Researcher: The starting design is a 71-residue minibinder against a type I restriction modification DNA specificity domain from Pseudomonadota.

Target: MNKLDISGWKEFVIGKLFEIKRPDSRSIKQYEDGSVPFVSSGNFNNGIDKFVTPFSDECLDRGNCITISPVDGSCFYQPTDFLGRGGGGSSIILLYNDNLNEKNGMFISTILRKH

Starting binder: LKERRLLYPDDISEETMNLAIYYALAAAEYKRRYDPSPEEQRQIDEAIELMIEGGPEAIKKAIEILKKIFN

In silico complex, binder last:
Amino acid sequence: MNKLDISGWKEFVIGKLFEIKRPDSRSIKQYEDGSVPFVSSGNFNNGIDKFVTPFSDECLDRGNCITISPVDGSCFYQPTDFLGRGGGGSSIILLYNDNLNEKNGMFISTILRKH
Amino acid sequence: LKERRLLYPDDISEETMNLAIYYALAAAEYKRRYDPSPEEQRQIDEAIELMIEGGPEAIKKAIEILKKIFN
């Protein structure tokens, strides 16, 4: 049978407590280096693949956000605006709640990462 | 990345983990919307530090502290 479905446990918690969004960014290869974090499905460096310059016609994903990789369940708190990896099955999941802050965001992301 | 990461033993139940998340958000809402008394502020701070410390006993204690404030 399949490995334990990490989305089953997280879906219960996430669906009850968070607004869920998906990012729309382009392929990371299209971006030049810059100052905005590009957050992907990586499991280190707070999920940041590199820092990029956004295109003039795109909106950043709002900071004060928890990012989750559907690939391996990596989960991080993002304090500032960023570009989340969009596109396909590797796109990250964005969690929002008006009561998130840096302290509880780091705590909550650690709990969610456990699975 | 912080110098040390929070580590939680596998023996913390899913129910306890869900309650911890719920109460961490509720504590932030309470502090944001109200002017907690000095005693309430002390208890909220204690509970948040226990959640950051981690482990099943600390998390359960933090939940109990916050339940008393929010009832």

How does it sit?

Modeller: All structures and binding effects here are computed, and would need confirming by experiment. The binder's first helix supplies most of the interface. Its Ile21 and Leu25 cover a hydrophobic target patch around Phe18 and Ile108, with one end of the helix near target Trp9 and the other near Asn99. Binder Ala20 and Ala24, loop residue Tyr8 and second-helix Met51 surround target Phe107.

Researcher: Suppose the binder has glutamate in place of Arg5, a loop residue without lasting target contact, and isoleucine in place of Glu14, which meets target Trp9 from the first helix. Is it predicted to be a poorer binder?

Modeller: No, about as good as before, so the starting design remains the parent sequence. Ile14 still meets target Trp9, while binder Tyr8 and Met17 lose some contacts. Extra hydrophobicity brings no evident gain in this pairing.

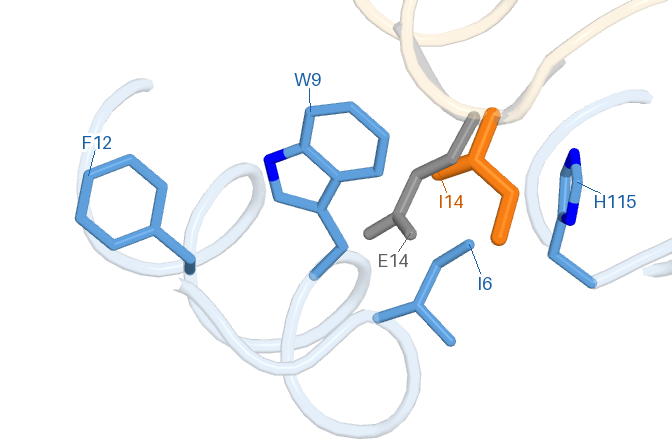
Isoleucine (orange) in place of binder Glu14 (gray), with target Ile6, Trp9, Phe12 and His115 (blue). Dashes in these pictures mark polar contacts in a single prediction; the discussion ignores those that don't recur across predictions.

Researcher: If alanine goes in place of first-helix Asn18, which rests against target Val13, is the modelled complex more or less stable?

Modeller: More stable, and this candidate becomes the parent sequence. Ala18 only grazes target Trp9 and Val13. Binder Tyr22 gains contact with target Leu17, though Tyr8 leaves target Phe107. Removing a polar amide beside hydrophobic residues probably helps the helix settle.

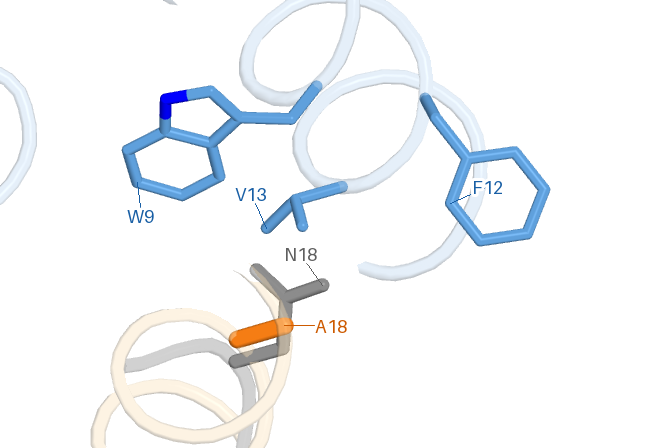
Alanine in place of binder Asn18, with target Trp9, Phe12 and Val13.

Researcher: Take aspartate in place of Ala20 and leucine in place of Met51, both touching target Phe107. True or false: predicted binding is less tight than the parent's.

Modeller: True, by a wide margin, and neither is kept. The candidate cannot be placed reliably on the target. Burying a charge against an aromatic ring is a plausible cause, although Leu51 may contribute.

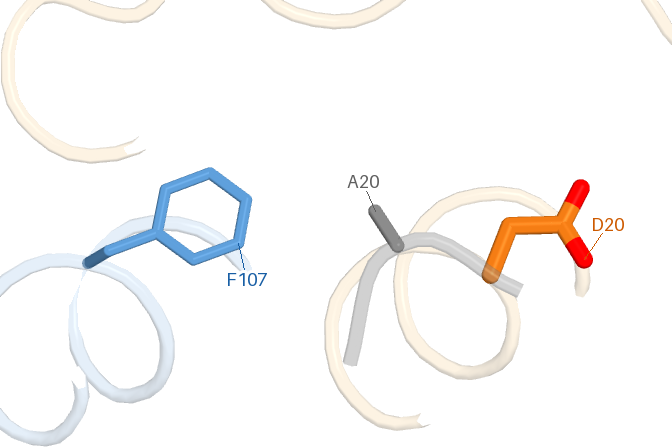
Aspartate in place of binder Ala20, overlaid on the parent's pose beside target Phe107.

Researcher: Identify the predicted impact of phenylalanine in place of Ile48, a second-helix residue with no consistent target contact.

Modeller: Computed binding strength decreases, so the parent stays. Phe48 reaches target Asn104, which also gains a hydrogen bond to the backbone of binder Ala24. However, binder Glu49 loses its salt bridge to target Lys103, which may outweigh those gains in this sequence.

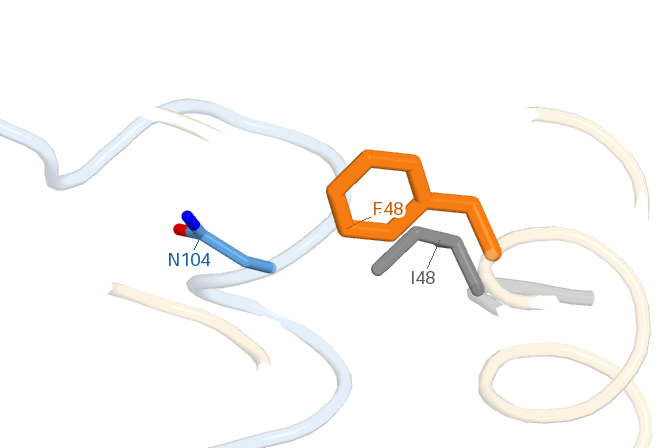
Phenylalanine in place of binder Ile48, with target Asn104.

Researcher: Suppose we have tyrosine in place of Ala18, leucine in place of Tyr22 and tyrosine in place of second-helix Ile52. The old residues respectively graze target Trp9 and Val13, contact Leu17 and brush Phe107. Is a poorer binder expected?

Modeller: Yes, a far poorer one, with no dependable bound arrangement, and it is dropped. Tyrosine may be too bulky where alanine suits position 18, but the three effects cannot be separated.

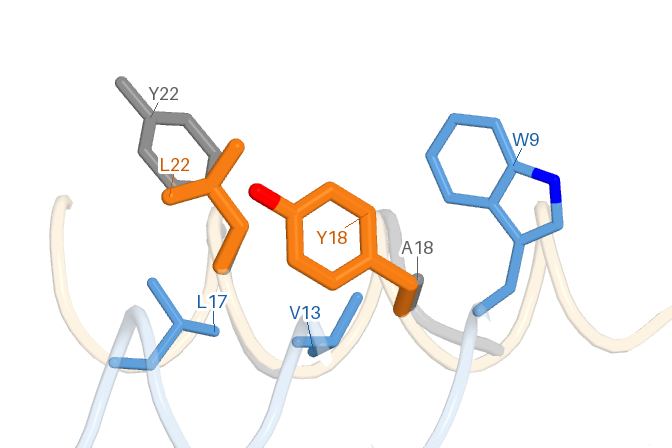
Tyrosine in place of binder Ala18 and leucine in place of Tyr22, with target Trp9, Val13 and Leu17.

Researcher: If isoleucine goes in place of Leu6 and leucine in place of Ile12, both loop residues without persistent target contact, is the predicted complex more or less stable?

Modeller: More stable, and both enter the parent sequence. Neither new residue engages the target consistently, so the contacts do not explain the gain.

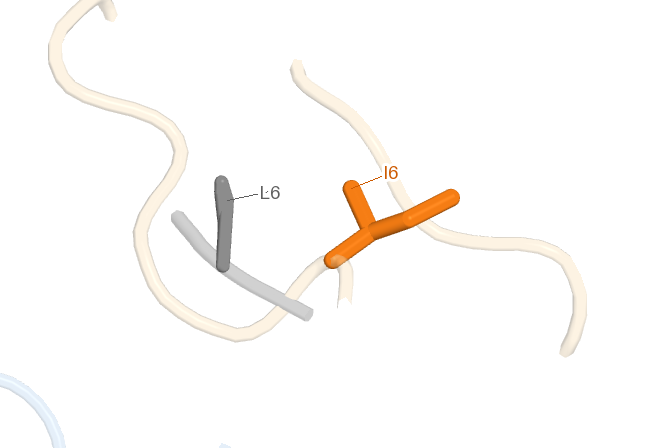
Isoleucine in place of binder Leu6, with no target residue near enough to draw.

Researcher: Consider valine in place of Ile21, which touches target Trp9, Val13, Phe18, Ile108, Ile111 and Leu112, and leucine in place of first-helix Ala28, beside target Asn99. True or false: modelled binding weakens.

Modeller: True, greatly. No trustworthy pose emerges, and the parent stands. Valine may underfill the hydrophobic patch, leucine may crowd target Asn99, or both.

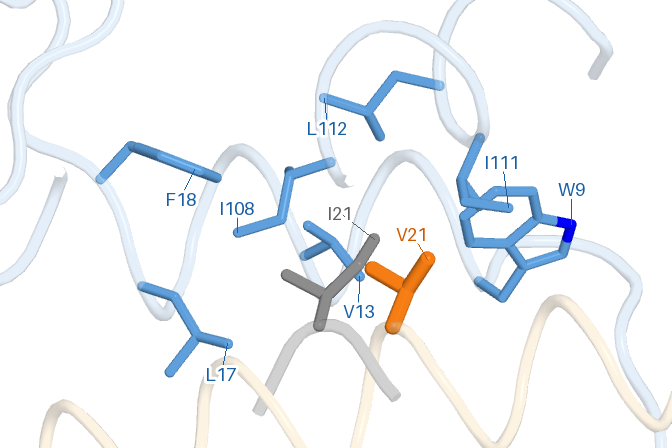
Valine in place of binder Ile21, with target residues including Val13, Phe18, Ile108 and Ile111.

Researcher: Identify the impact of leucine in place of Ile6, which has no regular target partner, with proline in place of Ala28, against target Asn99.

Modeller: Predicted binding strength is essentially unaffected, and neither is adopted. Pro28 still touches target Asn99. Binder Glu29 trades packing for a hydrogen bond to that residue, and the backbones of binder Leu25 and Ala24 bond to target Asn99 and Asn104 respectively. Proline's usual cost to a helix may offset those bonds.

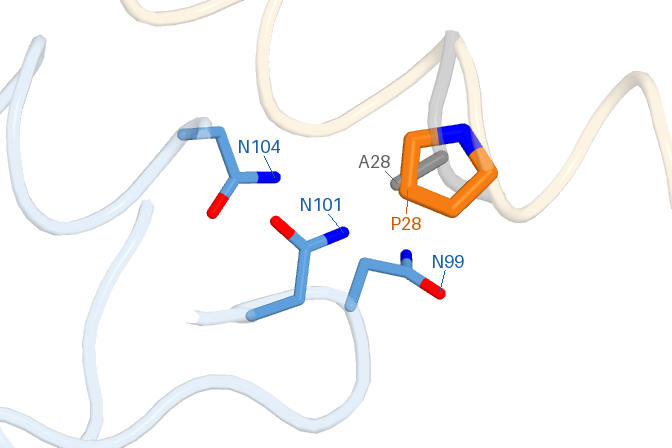
Proline in place of binder Ala28, with target Asn99, Asn101 and Asn104.

Researcher: Suppose the binder has tyrosine in place of Met17, phenylalanine in place of Ala18 and leucine in place of Ala28. In the first helix, Met17 contacts target Trp9, Ile111 and Lys114, Ala18 skims target Trp9 and Val13, and Ala28 meets target Asn99. Is the prediction poorer?

Modeller: Yes, far poorer, without a credible placement, so the parent is unchanged. All three add bulk to the contact face and might hold the helix away from the target.

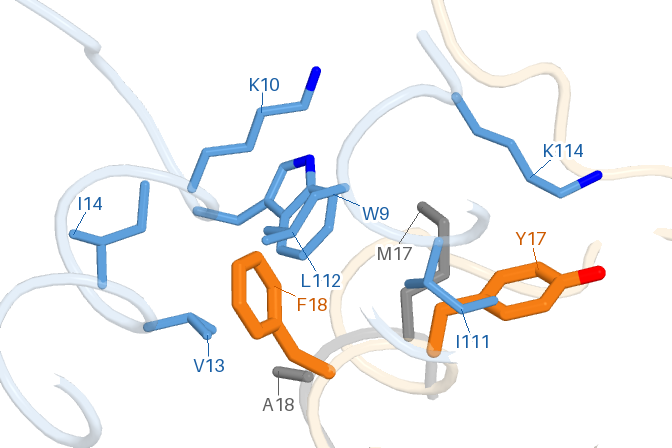
Phenylalanine in place of binder Ala18 and tyrosine in place of Met17, overlaid on the parent's pose near target Trp9, Val13, Ile111 and Lys114.

Researcher: Take lysine in place of Arg32, phenylalanine in place of Met51 and valine in place of Phe70. First-helix Arg32 hydrogen-bonds to target Asn99, Met51 meets target Phe107, and third-helix Phe70 has no lasting target contact. Is the computed complex more or less stable?

Modeller: More stable, and all three are carried forward. Lys32 keeps the bond to target Asn99 and adds one to the backbone of Asp98. Phe51 lies against target Phe107, while Val70 stays outside the interface. The added bond and the aromatic pairing could each help, but neither is isolated.

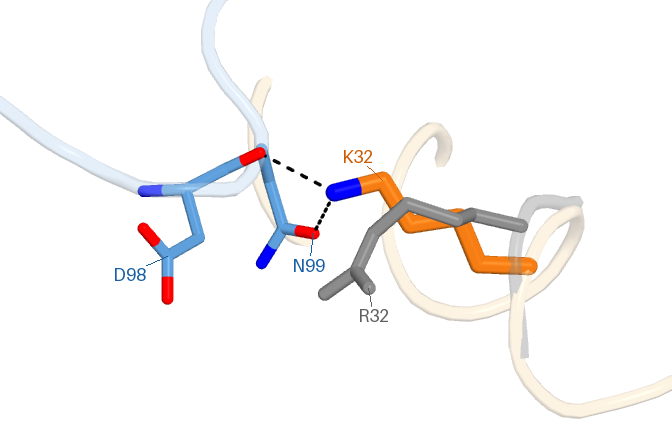
Lysine in place of binder Arg32, with target Asp98 and Asn99.

Researcher: Consider glutamate in place of Met17, phenylalanine in place of Leu25 and tyrosine in place of Glu29, all in the first helix. Met17 touches target Trp9 and Ile111, Leu25 nestles among target Leu17, Phe18, Asn97, Asn99, Leu100 and Ile108, and Glu29 meets target Asn99. True or false: expected binding is less tight.

Modeller: True, much less tight. The binder's position becomes uncertain and the candidate is discarded. A rigid ring may not fit Leu25's closely surrounded site, though the other replacements could matter too.

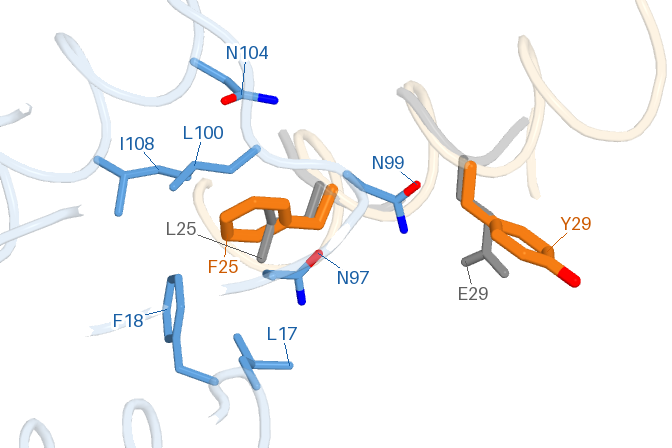
Phenylalanine in place of binder Leu25 and tyrosine in place of Glu29, overlaid on the parent's pose near target Phe18, Asn99, Leu100 and Ile108.

Researcher: Identify the impact of leucine in place of Ile6, which now touches target Thr110, and glutamine in place of second-helix Glu40, outside the interface.

Modeller: Modelled binding strength is about the same, so the parent is retained. Leu6 keeps that contact and Gln40 gains none, as seems reasonable for conservative replacements.

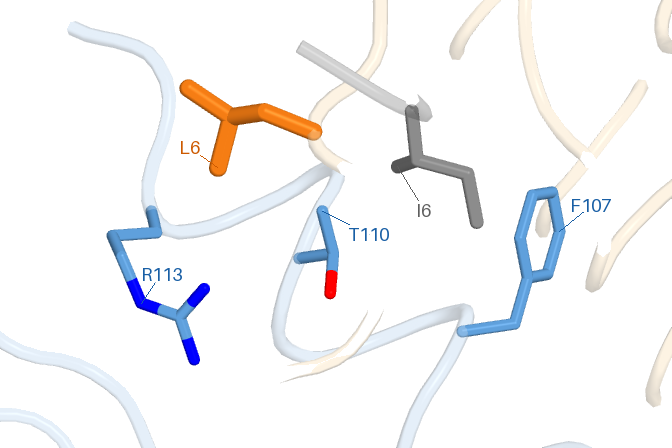
Leucine in place of binder Ile6, with target Phe107, Thr110 and Arg113.

Researcher: Suppose arginine is in place of Ala24, which contacts target Phe107 and Ile108, and asparagine in place of Phe51, also against target Phe107. Is a poorer binder predicted?

Modeller: Yes, a much poorer one, with no reliable docking, and both are left behind. Arginine probably forces bulk and charge into a tight hydrophobic spot, while asparagine removes an aromatic partner.

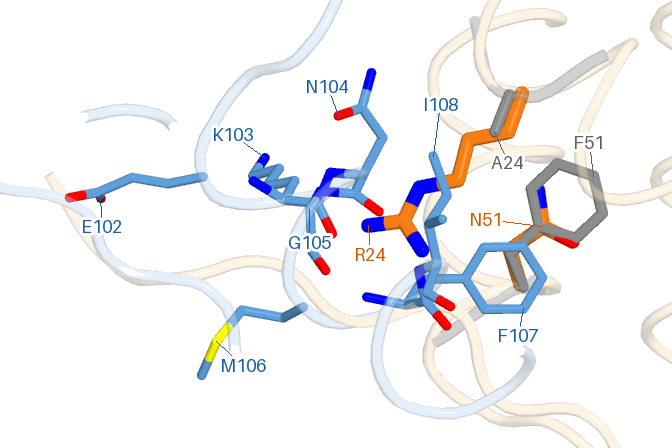
Arginine in place of binder Ala24 and asparagine in place of Phe51, overlaid on the parent's pose near target Asn104, Phe107 and Ile108.

Researcher: If phenylalanine goes in place of Ile48, now touching target Lys103, and tyrosine in place of Ile52, now without a consistent target partner, is the modelled complex more or less stable?

Modeller: More stable, making this the parent sequence. Phe48 contacts target Lys103 and Asn104. Tyr52 rests on target Phe107 and hydrogen-bonds to the backbone at Lys103 and Phe107, while binder Ile59 loses its contact with that ring. Since Phe48 alone was unfavorable earlier, tyrosine's ring and hydroxyl may be responsible, but the surrounding sequence has also changed.

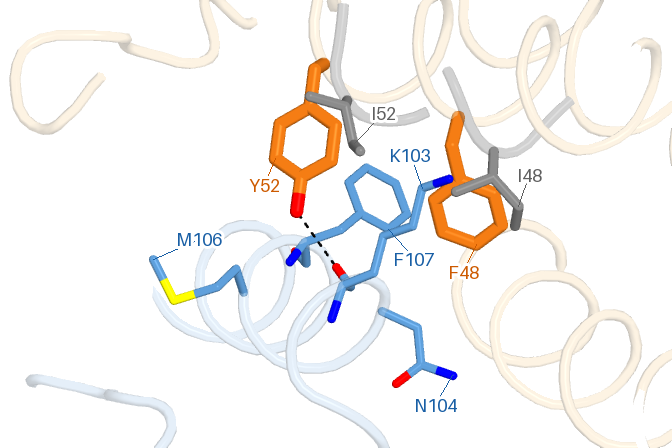
Tyrosine in place of binder Ile52 and phenylalanine in place of Ile48, with target Lys103, Asn104, Met106 and Phe107.

Researcher: Take proline in place of Ile6, lysine in place of Leu7 and lysine in place of Met17. Ile6 touches target Phe107 and Thr110, its loop neighbor Leu7 has no regular partner, and Met17 meets target Trp9, Ile111 and His115. True or false: predicted binding is less tight.

Modeller: False; it is predicted to be tighter, and all three are kept. Pro6 adds target Met106 to the earlier contacts, Lys7 brushes target Thr110, and Lys17 retains target Trp9 and Ile111. Proline may steady the loop, and lysine's hydrocarbon stem may stand in for methionine, but their shares are unknown.

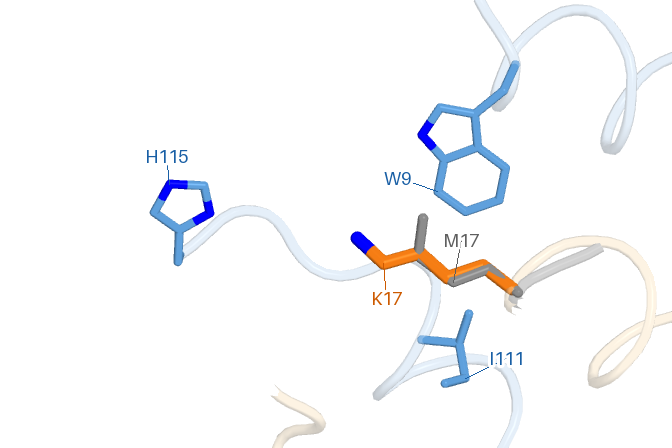
Lysine in place of binder Met17, with target Trp9, Ile111 and His115.

Researcher: Identify the impact of tryptophan in place of Pro9, a loop residue against target Ile111, and arginine in place of Phe51, against target Phe107.

Modeller: Predicted binding strength decreases, and neither is retained. The new tryptophan reaches the target's own Trp9, Ile111, Leu112, Arg113 and His115. Arg51 still meets target Phe107, now joined by binder Phe48. Target Lys103 gains a salt bridge to binder Asp45 but loses its hydrogen bond and packing with Tyr52, and binder Glu29 leaves target Asn99. Disturbing the second helix's aromatic contacts may cost more than the additions return.

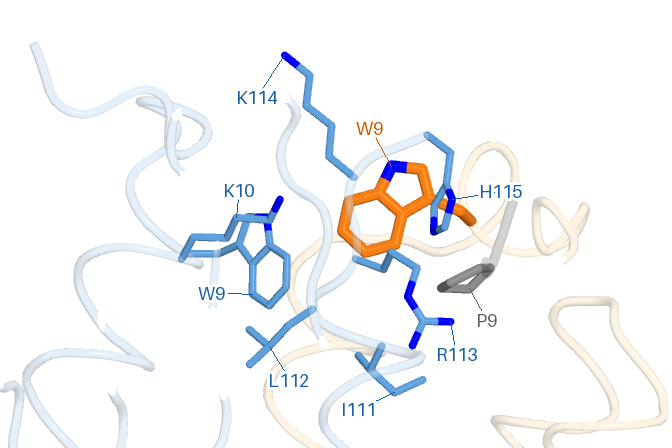
Tryptophan in place of binder Pro9, with the parent overlaid on the new pose near target Trp9, Ile111, Arg113 and His115.

Researcher: Which design is best overall?

Modeller: The candidate that introduces Pro6, Lys7 and Lys17. It also carries Leu12, Ala18, Lys32, Phe48, Phe51, Tyr52 and Val70, and is predicted to be far better than the start, with a confidently modelled interface.

Final binder: LKERRPKYPDDLSEETKALAIYYALAAAEYKKRYDPSPEEQRQIDEAFELFYEGGPEAIKKAIEILKKIVN

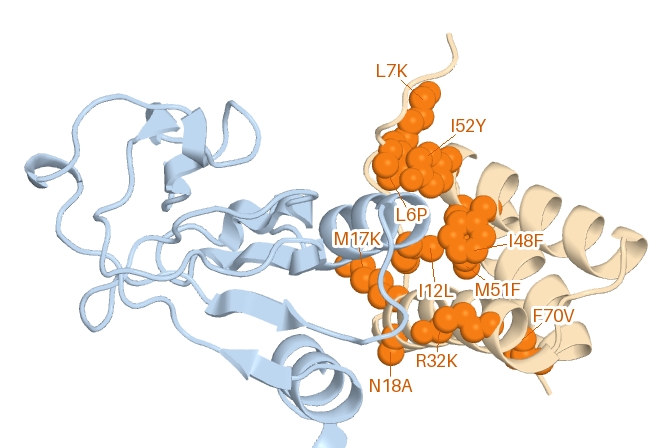
The whole final complex, with the target pale blue, the binder pale orange and side chains that differ from the start as orange spheres.

Researcher: What does this target want from a binder?

Modeller: The predictions favor a helix with aliphatic Ile21 and Leu25 filling the patch around target Phe18 and Ile108, flanked by small residues at binder positions 18, 20 and 24. Position 28 accepts alanine or proline, and a hydrogen-bond donor at 32 suits target Asp98 and Asn99. They also favor aromatics together at binder positions 48, 51 and 52, along target Lys103, Asn104 and Phe107. At the edges, binder Pro6 and Tyr8 cover target Thr110, and the long side chain of binder Lys17 lies against target Trp9 and Ile111.

The predictions discourage bulky rings at binder positions 18 and 25, leucine at 28, a shorter side chain at 21, and charged or strongly polar residues at 20, 24 and 51, facing target Phe107. Those cautions come from combined replacements, so each remains an inference.